Nanobody mutants against a DUF861 domain-containing protein

The target is a DUF861 domain-containing protein from a Solirubrobacterales bacterium.

Target sequence: MNRHPVLEDLTPDPPEPDQIVSGTPEISELTLLEASDGSVAGLWQLTPGVVTDTEVEESFMVITGNGRVLFEDGSELKLAPGVIHHFEGGEKTTWEIDETLLKAYWIR

Starting nanobody, numbered sequentially: EVQLVESGGGQVETGGSLRLSCQASGSIEGIILSAWFRQRPGKEREFVATIFNQDGVETYGSSVKGRFTISRDNAKSTVYLQMNSLKPEDTAVYYCYAFKRRTDSWGQGTQVTVSS

Predicted structure:
Amino acid sequence: MNRHPVLEDLTPDPPEPDQIVSGTPEISELTLLEASDGSVAGLWQLTPGVVTDTEVEESFMVITGNGRVLFEDGSELKLAPGVIHHFEGGEKTTWEIDETLLKAYWIR
Amino acid sequence: EVQLVESGGGQVETGGSLRLSCQASGSIEGIILSAWFRQRPGKEREFVATIFNQDGVETYGSSVKGRFTISRDNAKSTVYLQMNSLKPEDTAVYYCYAFKRRTDSWGQGTQVTVSS
């Protein structure tokens, strides 16, 4: 066994109780890169359920899983492998996950 | 900027094989992962495979797992997609993708056509 797979290095980062709308969603993450200007890249995983969040400025790509993100204005972003999206920061979102979602992200 | 140049597409019979290449140039430092996507006729773009820069871990879409292999040659800054046991439903434009800090990059796509 050469290198430990990054997906096995994900560690729990549970949602706050007031973020959980339904189900028993679990969040885990792994930081892959921290740049000197404070920007951070990593992996984020959310299991089935519904959680709310307030987003930071972030770009992400969905690697596996499916679901949707609902925005305050009633619009939605469908989540599926290959979806790429950029949050400007400050969006209030609801994440409805049907199958465990893994995303790669870059913050800042 | 990162420039991605794909090659290796073409026409092949069912059961055949092709190897796609994606050569990266420019500011390639900071690429977190490289990936292949495809867009089949009349369908949304879909994920095919990723390879993580840090440890070379590979992930695959369910429709290609066991038949396709992603790999990387860091000395040549090239990512490959070995496609075996090709089926007509693998017919698509295949795109190389690099997920990088601050920006990301797409290749222009290479057509793969699998005849029955």

All structures and binding outcomes here are computed, not measured.

In the nanobody's CDR3, Asp104 only grazes target Ile84. What does Asp104His do?

Result: Predicted binding is greatly reduced, and the mutant cannot be placed reliably on the target. So faint a contact does not explain the loss. Asp104 stays.

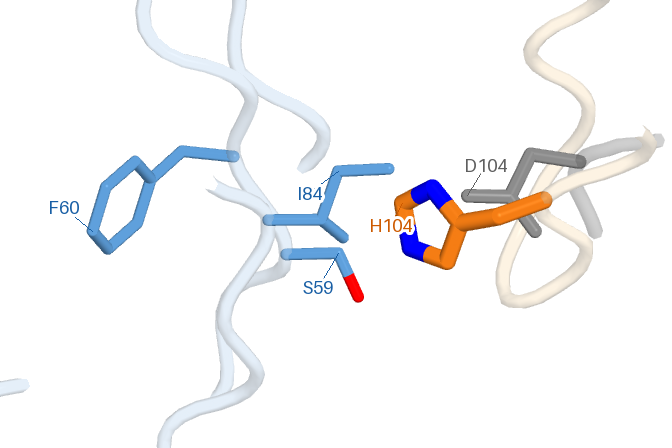
Asp104His near target Ser59, Phe60 and Ile84, with the old side chain gray, the new one orange and target residues blue. These views use one predicted model apiece and draw its polar contacts as dashes; the text follows the consensus of the predictions, so the two can differ.

Binder Phe52 in CDR2 rests against target Val6, Leu43 and Ile63. In CDR3, Phe99 meets target Ala104, Tyr105 and Trp106, while Arg102 forms a salt bridge with target Asp37. How do Phe52Trp, Phe99Tyr and Arg102Gln fare together?

Result: The mutant scores far below the parent sequence and has no dependable pose. It enlarges two aromatic side chains and removes a charge, but these effects cannot be separated. None is kept.

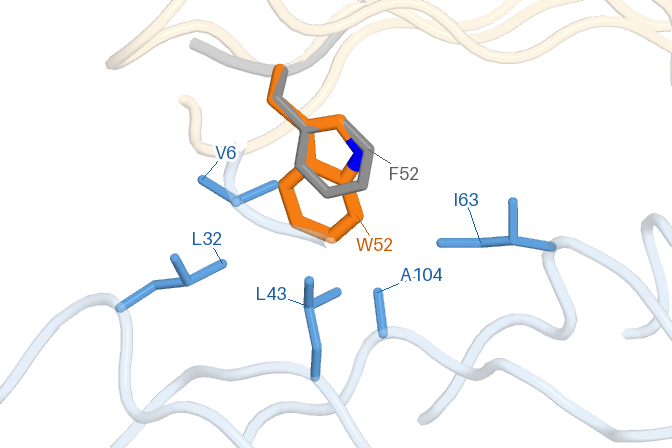
Phe52Trp, laid onto the parent's pose, near target Val6, Leu43 and Ile63.

Tyr97 of CDR3 lies against target Met61 and Ile84. What follows from Tyr97Leu?

Result: This is a poorer predicted binder, with an uncertain placement. Leucine is hydrophobic but may lack the reach and flat face needed to cover these residues. Tyr97 remains.

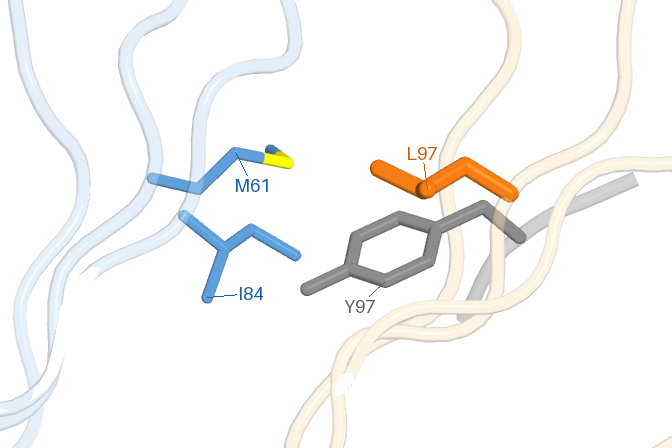
Tyr97Leu beside target Met61 and Ile84.

Leu33 of CDR1 also contacts target Met61. What is the effect of Leu33Lys?

Result: The mutant scores far below the parent sequence, and no convincing complex emerges. Burying a charge against nonpolar methionine is probably costly, so Leu33 is retained.

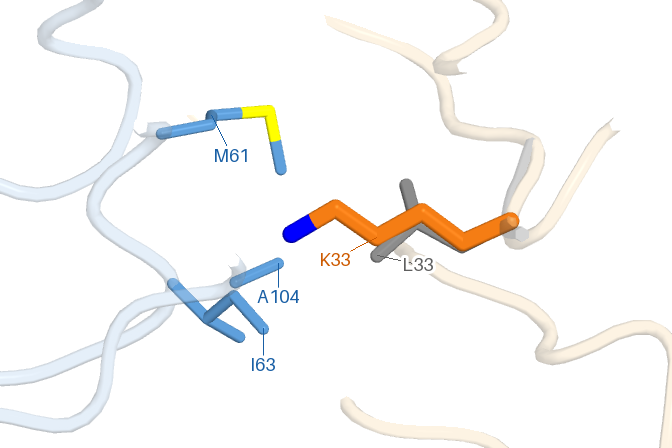
Lys from Leu33Lys, laid onto the parent's pose, near target Met61, Ile63 and Ala104.

Arg101 of CDR3 touches target Ala35 and Trp106, pairs with Asp37 and hydrogen-bonds to Ser39. How does Arg101Phe compare?

Result: Predicted binding is essentially unchanged. The ring sits against target Ser39 and Trp106. Elsewhere, binder Gln54 gains contact with target Leu32, and binder Ile32 loses target Leu33. New packing may offset the lost polar bonds. The replacement is not adopted.

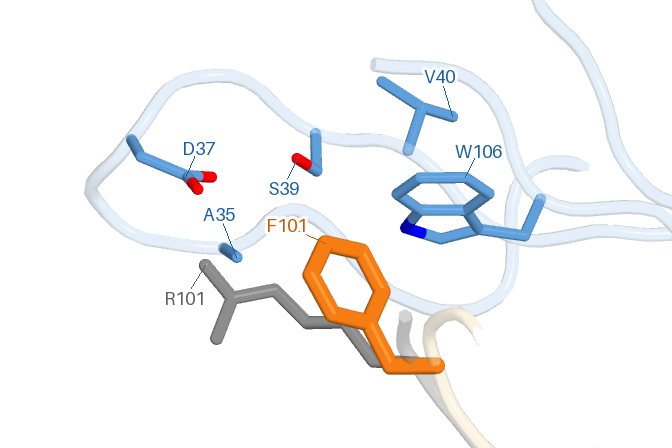
Arg101Phe among target Ala35, Asp37, Ser39 and Trp106.

Val57 of CDR2 contacts Pro5, near the target's N-terminus. What happens with Val57Tyr?

Result: The mutant is a much better predicted binder. Tyrosine lies along target His4, Val6 and Leu7, and its broad ring probably covers this stretch more fully than short valine can. This mutant becomes the parent sequence.

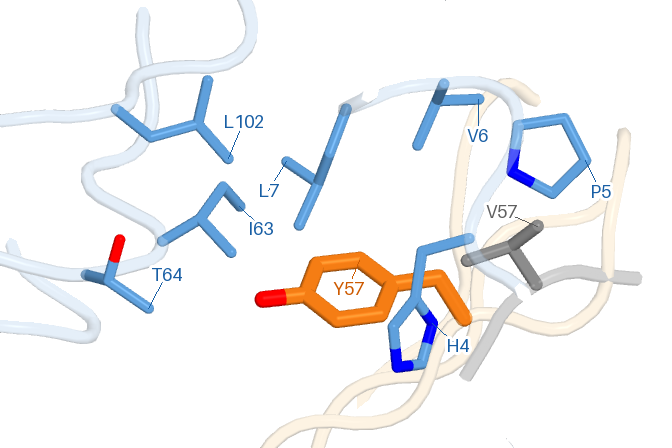
Val57Tyr beside target His4, Pro5, Val6 and Leu7.

With binder Tyr57 now against target His4, Val6 and Leu7, what does Tyr57Leu do?

Result: Predicted binding is sharply reduced, and the pose becomes unreliable. Hydrophobicity alone seems insufficient here, which points to the ring's size or shape. Tyr57 stays.

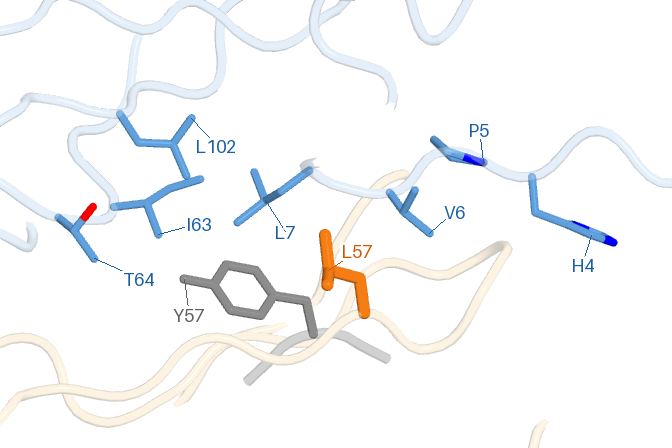
Tyr57Leu near target His4, Val6 and Leu7.

In the current parent sequence, binder Arg101 touches target Ala35 and Trp106 without its earlier polar bonds. How does Arg101Leu fare?

Result: It scores above the parent sequence. Leucine settles against target Ala35, Ser39, Val40 and Ala41, although binder Tyr57 loses target His4 and binder Phe99 loses target Ser59. These small, uncharged residues may accommodate leucine more easily than bulkier arginine or phenylalanine. Leu101 is carried forward.

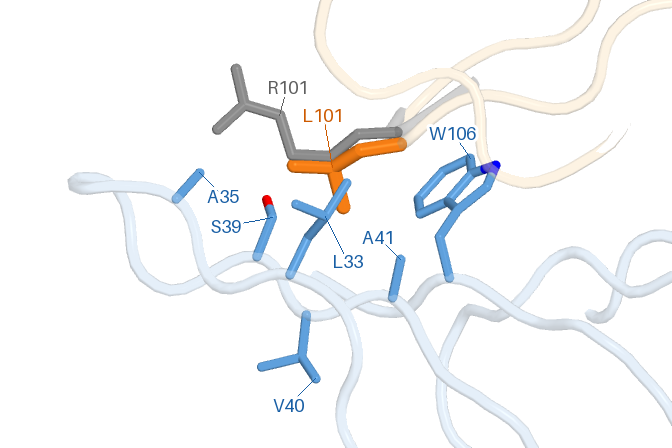
Arg101Leu among target Ala35, Ser39, Val40 and Ala41.

Binder Phe99 now contacts target Phe60, Ala104, Tyr105 and Trp106. What does Phe99Tyr do on its own?

Result: The mutant is a much poorer predicted binder. Tyrosine hydrogen-bonds to the backbone of target Tyr105 and Trp106 but loses Phe60. Binder Phe47 also loses target Met61, while binder Tyr57 and Arg102 gain target His4 and Trp106, respectively. The hydroxyl may disturb a close nonpolar fit by more than its hydrogen bonds repay. Phe99 remains.

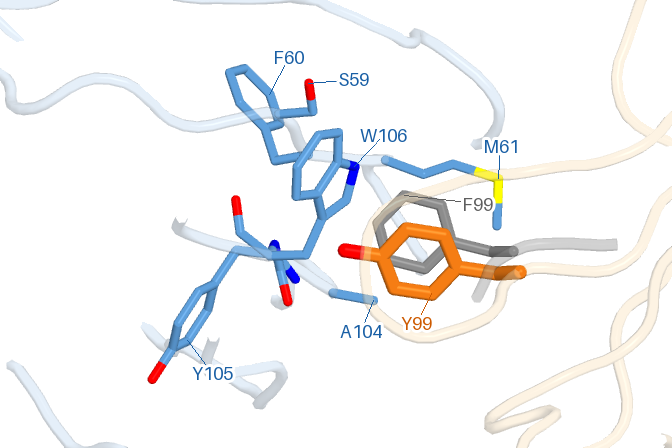
Phe99Tyr with target Phe60, Ala104, Tyr105 and Trp106.

Gln54 of CDR2 brushes target Pro5 and Leu32. What comes of Gln54Asp?

Result: The mutant scores about level with the parent sequence. Aspartate just reaches target Leu32, and this peripheral position probably leaves its charge exposed to water. Gln54 is retained.

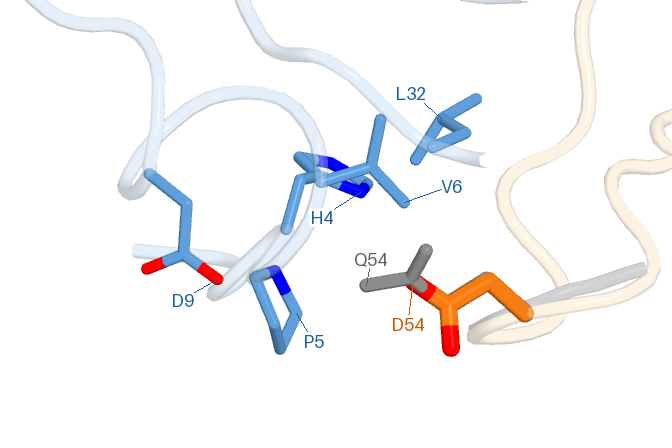
Gln54Asp near target Pro5 and Leu32.

Binder Phe52 still sits against target Val6, Leu43 and Ile63. What is the effect of Phe52Asp?

Result: Predicted binding is greatly reduced, with no trustworthy pose. A carboxylate would probably shed water here without finding a polar partner among these aliphatic side chains. The replacement is discarded.

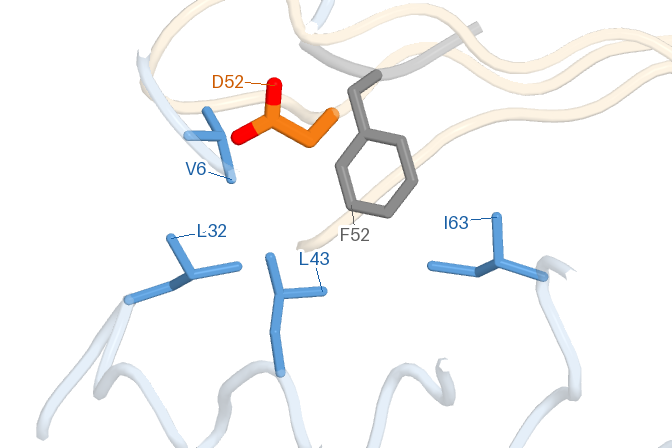
Phe52Asp near target Val6, Leu43 and Ile63.

Binder Phe99 lies against target Phe60, Ala104, Tyr105 and Trp106. How does Phe99Lys compare?

Result: It scores far below the parent sequence and cannot be positioned with confidence. As with tyrosine, the site appears to disfavor a polar tip, and lysine also gives up the ring. Phe99 stays.

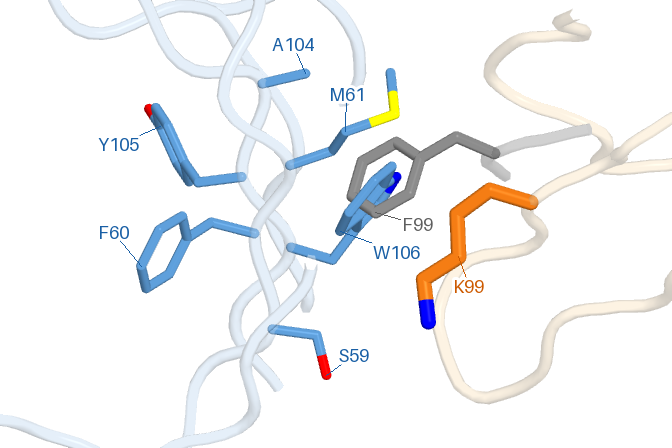
Phe99Lys near target Phe60, Ala104, Tyr105 and Trp106.

Since the adoption of Leu101, binder Tyr57 rests mainly on target Leu7. What does Tyr57Leu do in this setting?

Result: The mutant is a poorer predicted binder, though the loss is smaller than before. Leucine touches target His4 and Leu7, while binder Phe52 loses target Val6. The ring may help seat the neighboring part of CDR2, and it is kept.

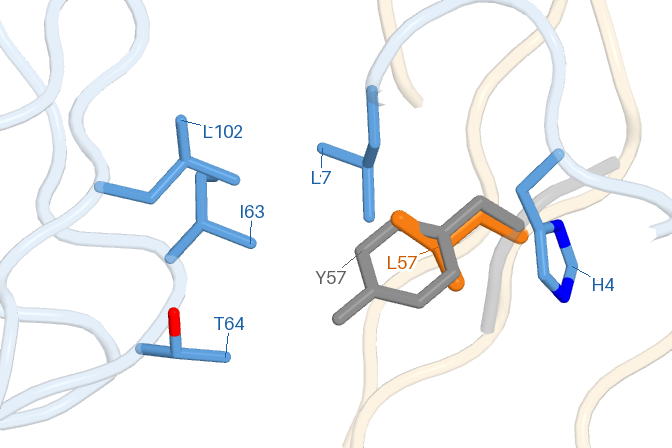
Tyr57Leu beside target His4, Leu7 and Ile63.

What happens when binder Phe52, against target Val6, Leu43 and Ile63, undergoes the replacement Phe52Leu?

Result: Predicted binding is improved. Leucine keeps only the Leu43 contact, but binder Leu33 gains target Ile63 and binder Phe99 regains target Ser59. A smaller, still nonpolar side chain may let its neighbors settle closer. Leu52 joins the parent sequence.

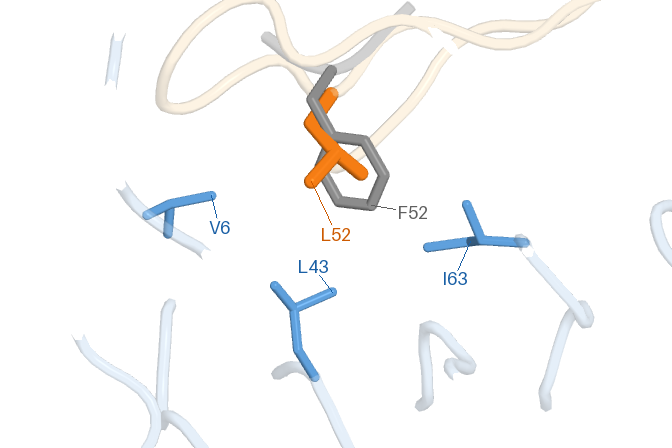
Phe52Leu with target Val6, Leu43 and Ile63.

Binder Leu101 contacts target Ser39, Val40 and Ala41. What follows from Leu101Gly?

Result: Predicted binding is about the same. Glycine barely reaches target Ser59 and Trp106. Binder Arg102 trades its salt bridge with target Asp37 for one with Glu57 and makes a backbone hydrogen bond to Ser59. Binder Asp55 gains target Pro5, while binder Tyr57 and Phe99 lose target Leu7 and Trp106, respectively. CDR3 seems able to rearrange and compensate, so leucine's earlier benefit may partly reflect reduced bulk. Leu101 remains.

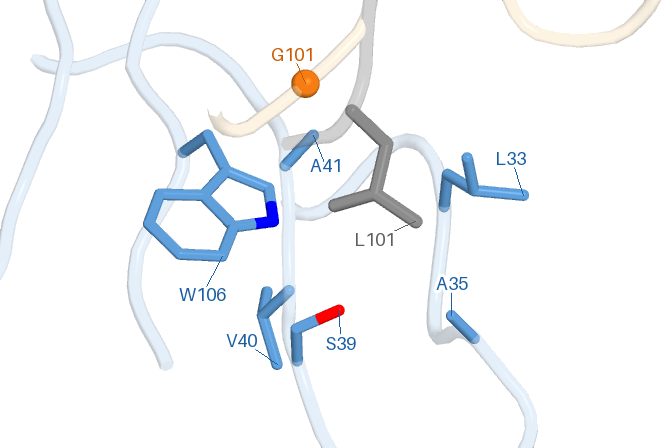
Leu101Gly near target Ser39, Val40, Ala41 and Trp106.

Asp55 of CDR2 touches target Val6 and hydrogen-bonds to its backbone. In CDR3, Lys100 grazes target Trp106, and Arg102 pairs with target Asp37 while touching and hydrogen-bonding to Ser39. How do Asp55Ile, Lys100Ile and Arg102Lys fare together?

Result: The mutant scores above the parent sequence. Ile55 nestles against target Pro5, Val6 and Leu32, and Ile100 makes a backbone hydrogen bond to target Trp106. Lys102 keeps the salt bridge and the Ser39 contact, though not the hydrogen bond, and binder Gln54 now rests on target Pro5. Added nonpolar packing may help, but no single replacement can be credited. All are carried forward.

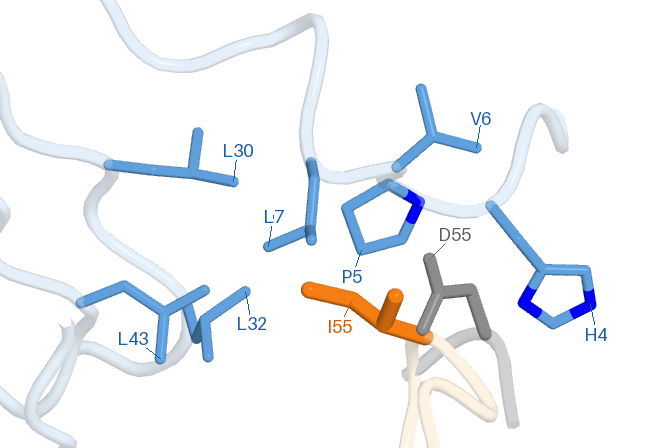
Asp55Ile among target Pro5, Val6 and Leu32.

Thr103 of CDR3 lightly touches target Trp106. What does Thr103Gly do?

Result: Predicted binding is effectively unchanged. Glycine is similarly marginal to target Trp106, and binder Leu101 gains target Ala35. The threonine side chain probably contributes little. The parent sequence stands.

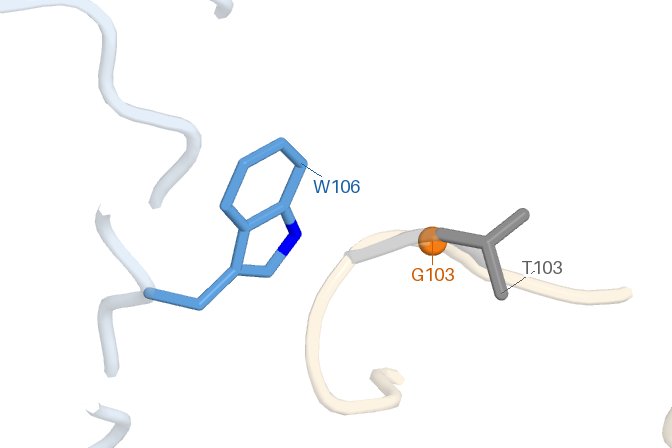
Thr103Gly beside target Trp106.

The best design overall carries Phe52Leu, Asp55Ile, Val57Tyr, Lys100Ile, Arg101Leu and Arg102Lys. It scores far above the starting nanobody and has a confidently modelled interface.

Final sequence: EVQLVESGGGQVETGGSLRLSCQASGSIEGIILSAWFRQRPGKEREFVATILNQIGYETYGSSVKGRFTISRDNAKSTVYLQMNSLKPEDTAVYYCYAFILKTDSWGQGTQVTVSS

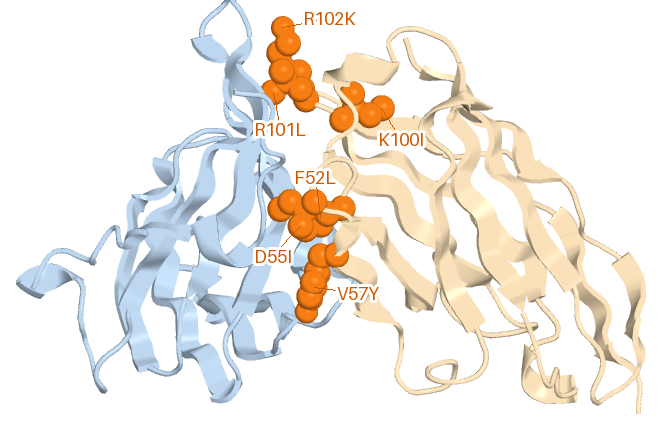
The final complex, with the target pale blue, the binder pale orange and side chains that differ from the start as orange spheres.

The predictions favor a largely nonpolar binding face with well-placed rings. Binder position 57 prefers tyrosine to valine or leucine, and in the final design it meets target Leu7, Ile63 and Thr64. Position 99 prefers phenylalanine against target Phe60 and Ala104 through Trp106, and position 97 prefers tyrosine over Met61 and Ile84. Leucine suits position 33, on target Met61 and Ile63, and position 52, on Leu43 and Ile63.

Binder position 101 does well with leucine and tolerates glycine, while positions 54 and 103 accept the replacements tried. Ile55, Ile100 and Lys102, which pairs with target Asp37, are supported only as a group. The predictions argue against lysine at 33 or 99, aspartate at 52, a ring hydroxyl at 99, leucine at 57 or 97, and histidine in place of binder Asp104.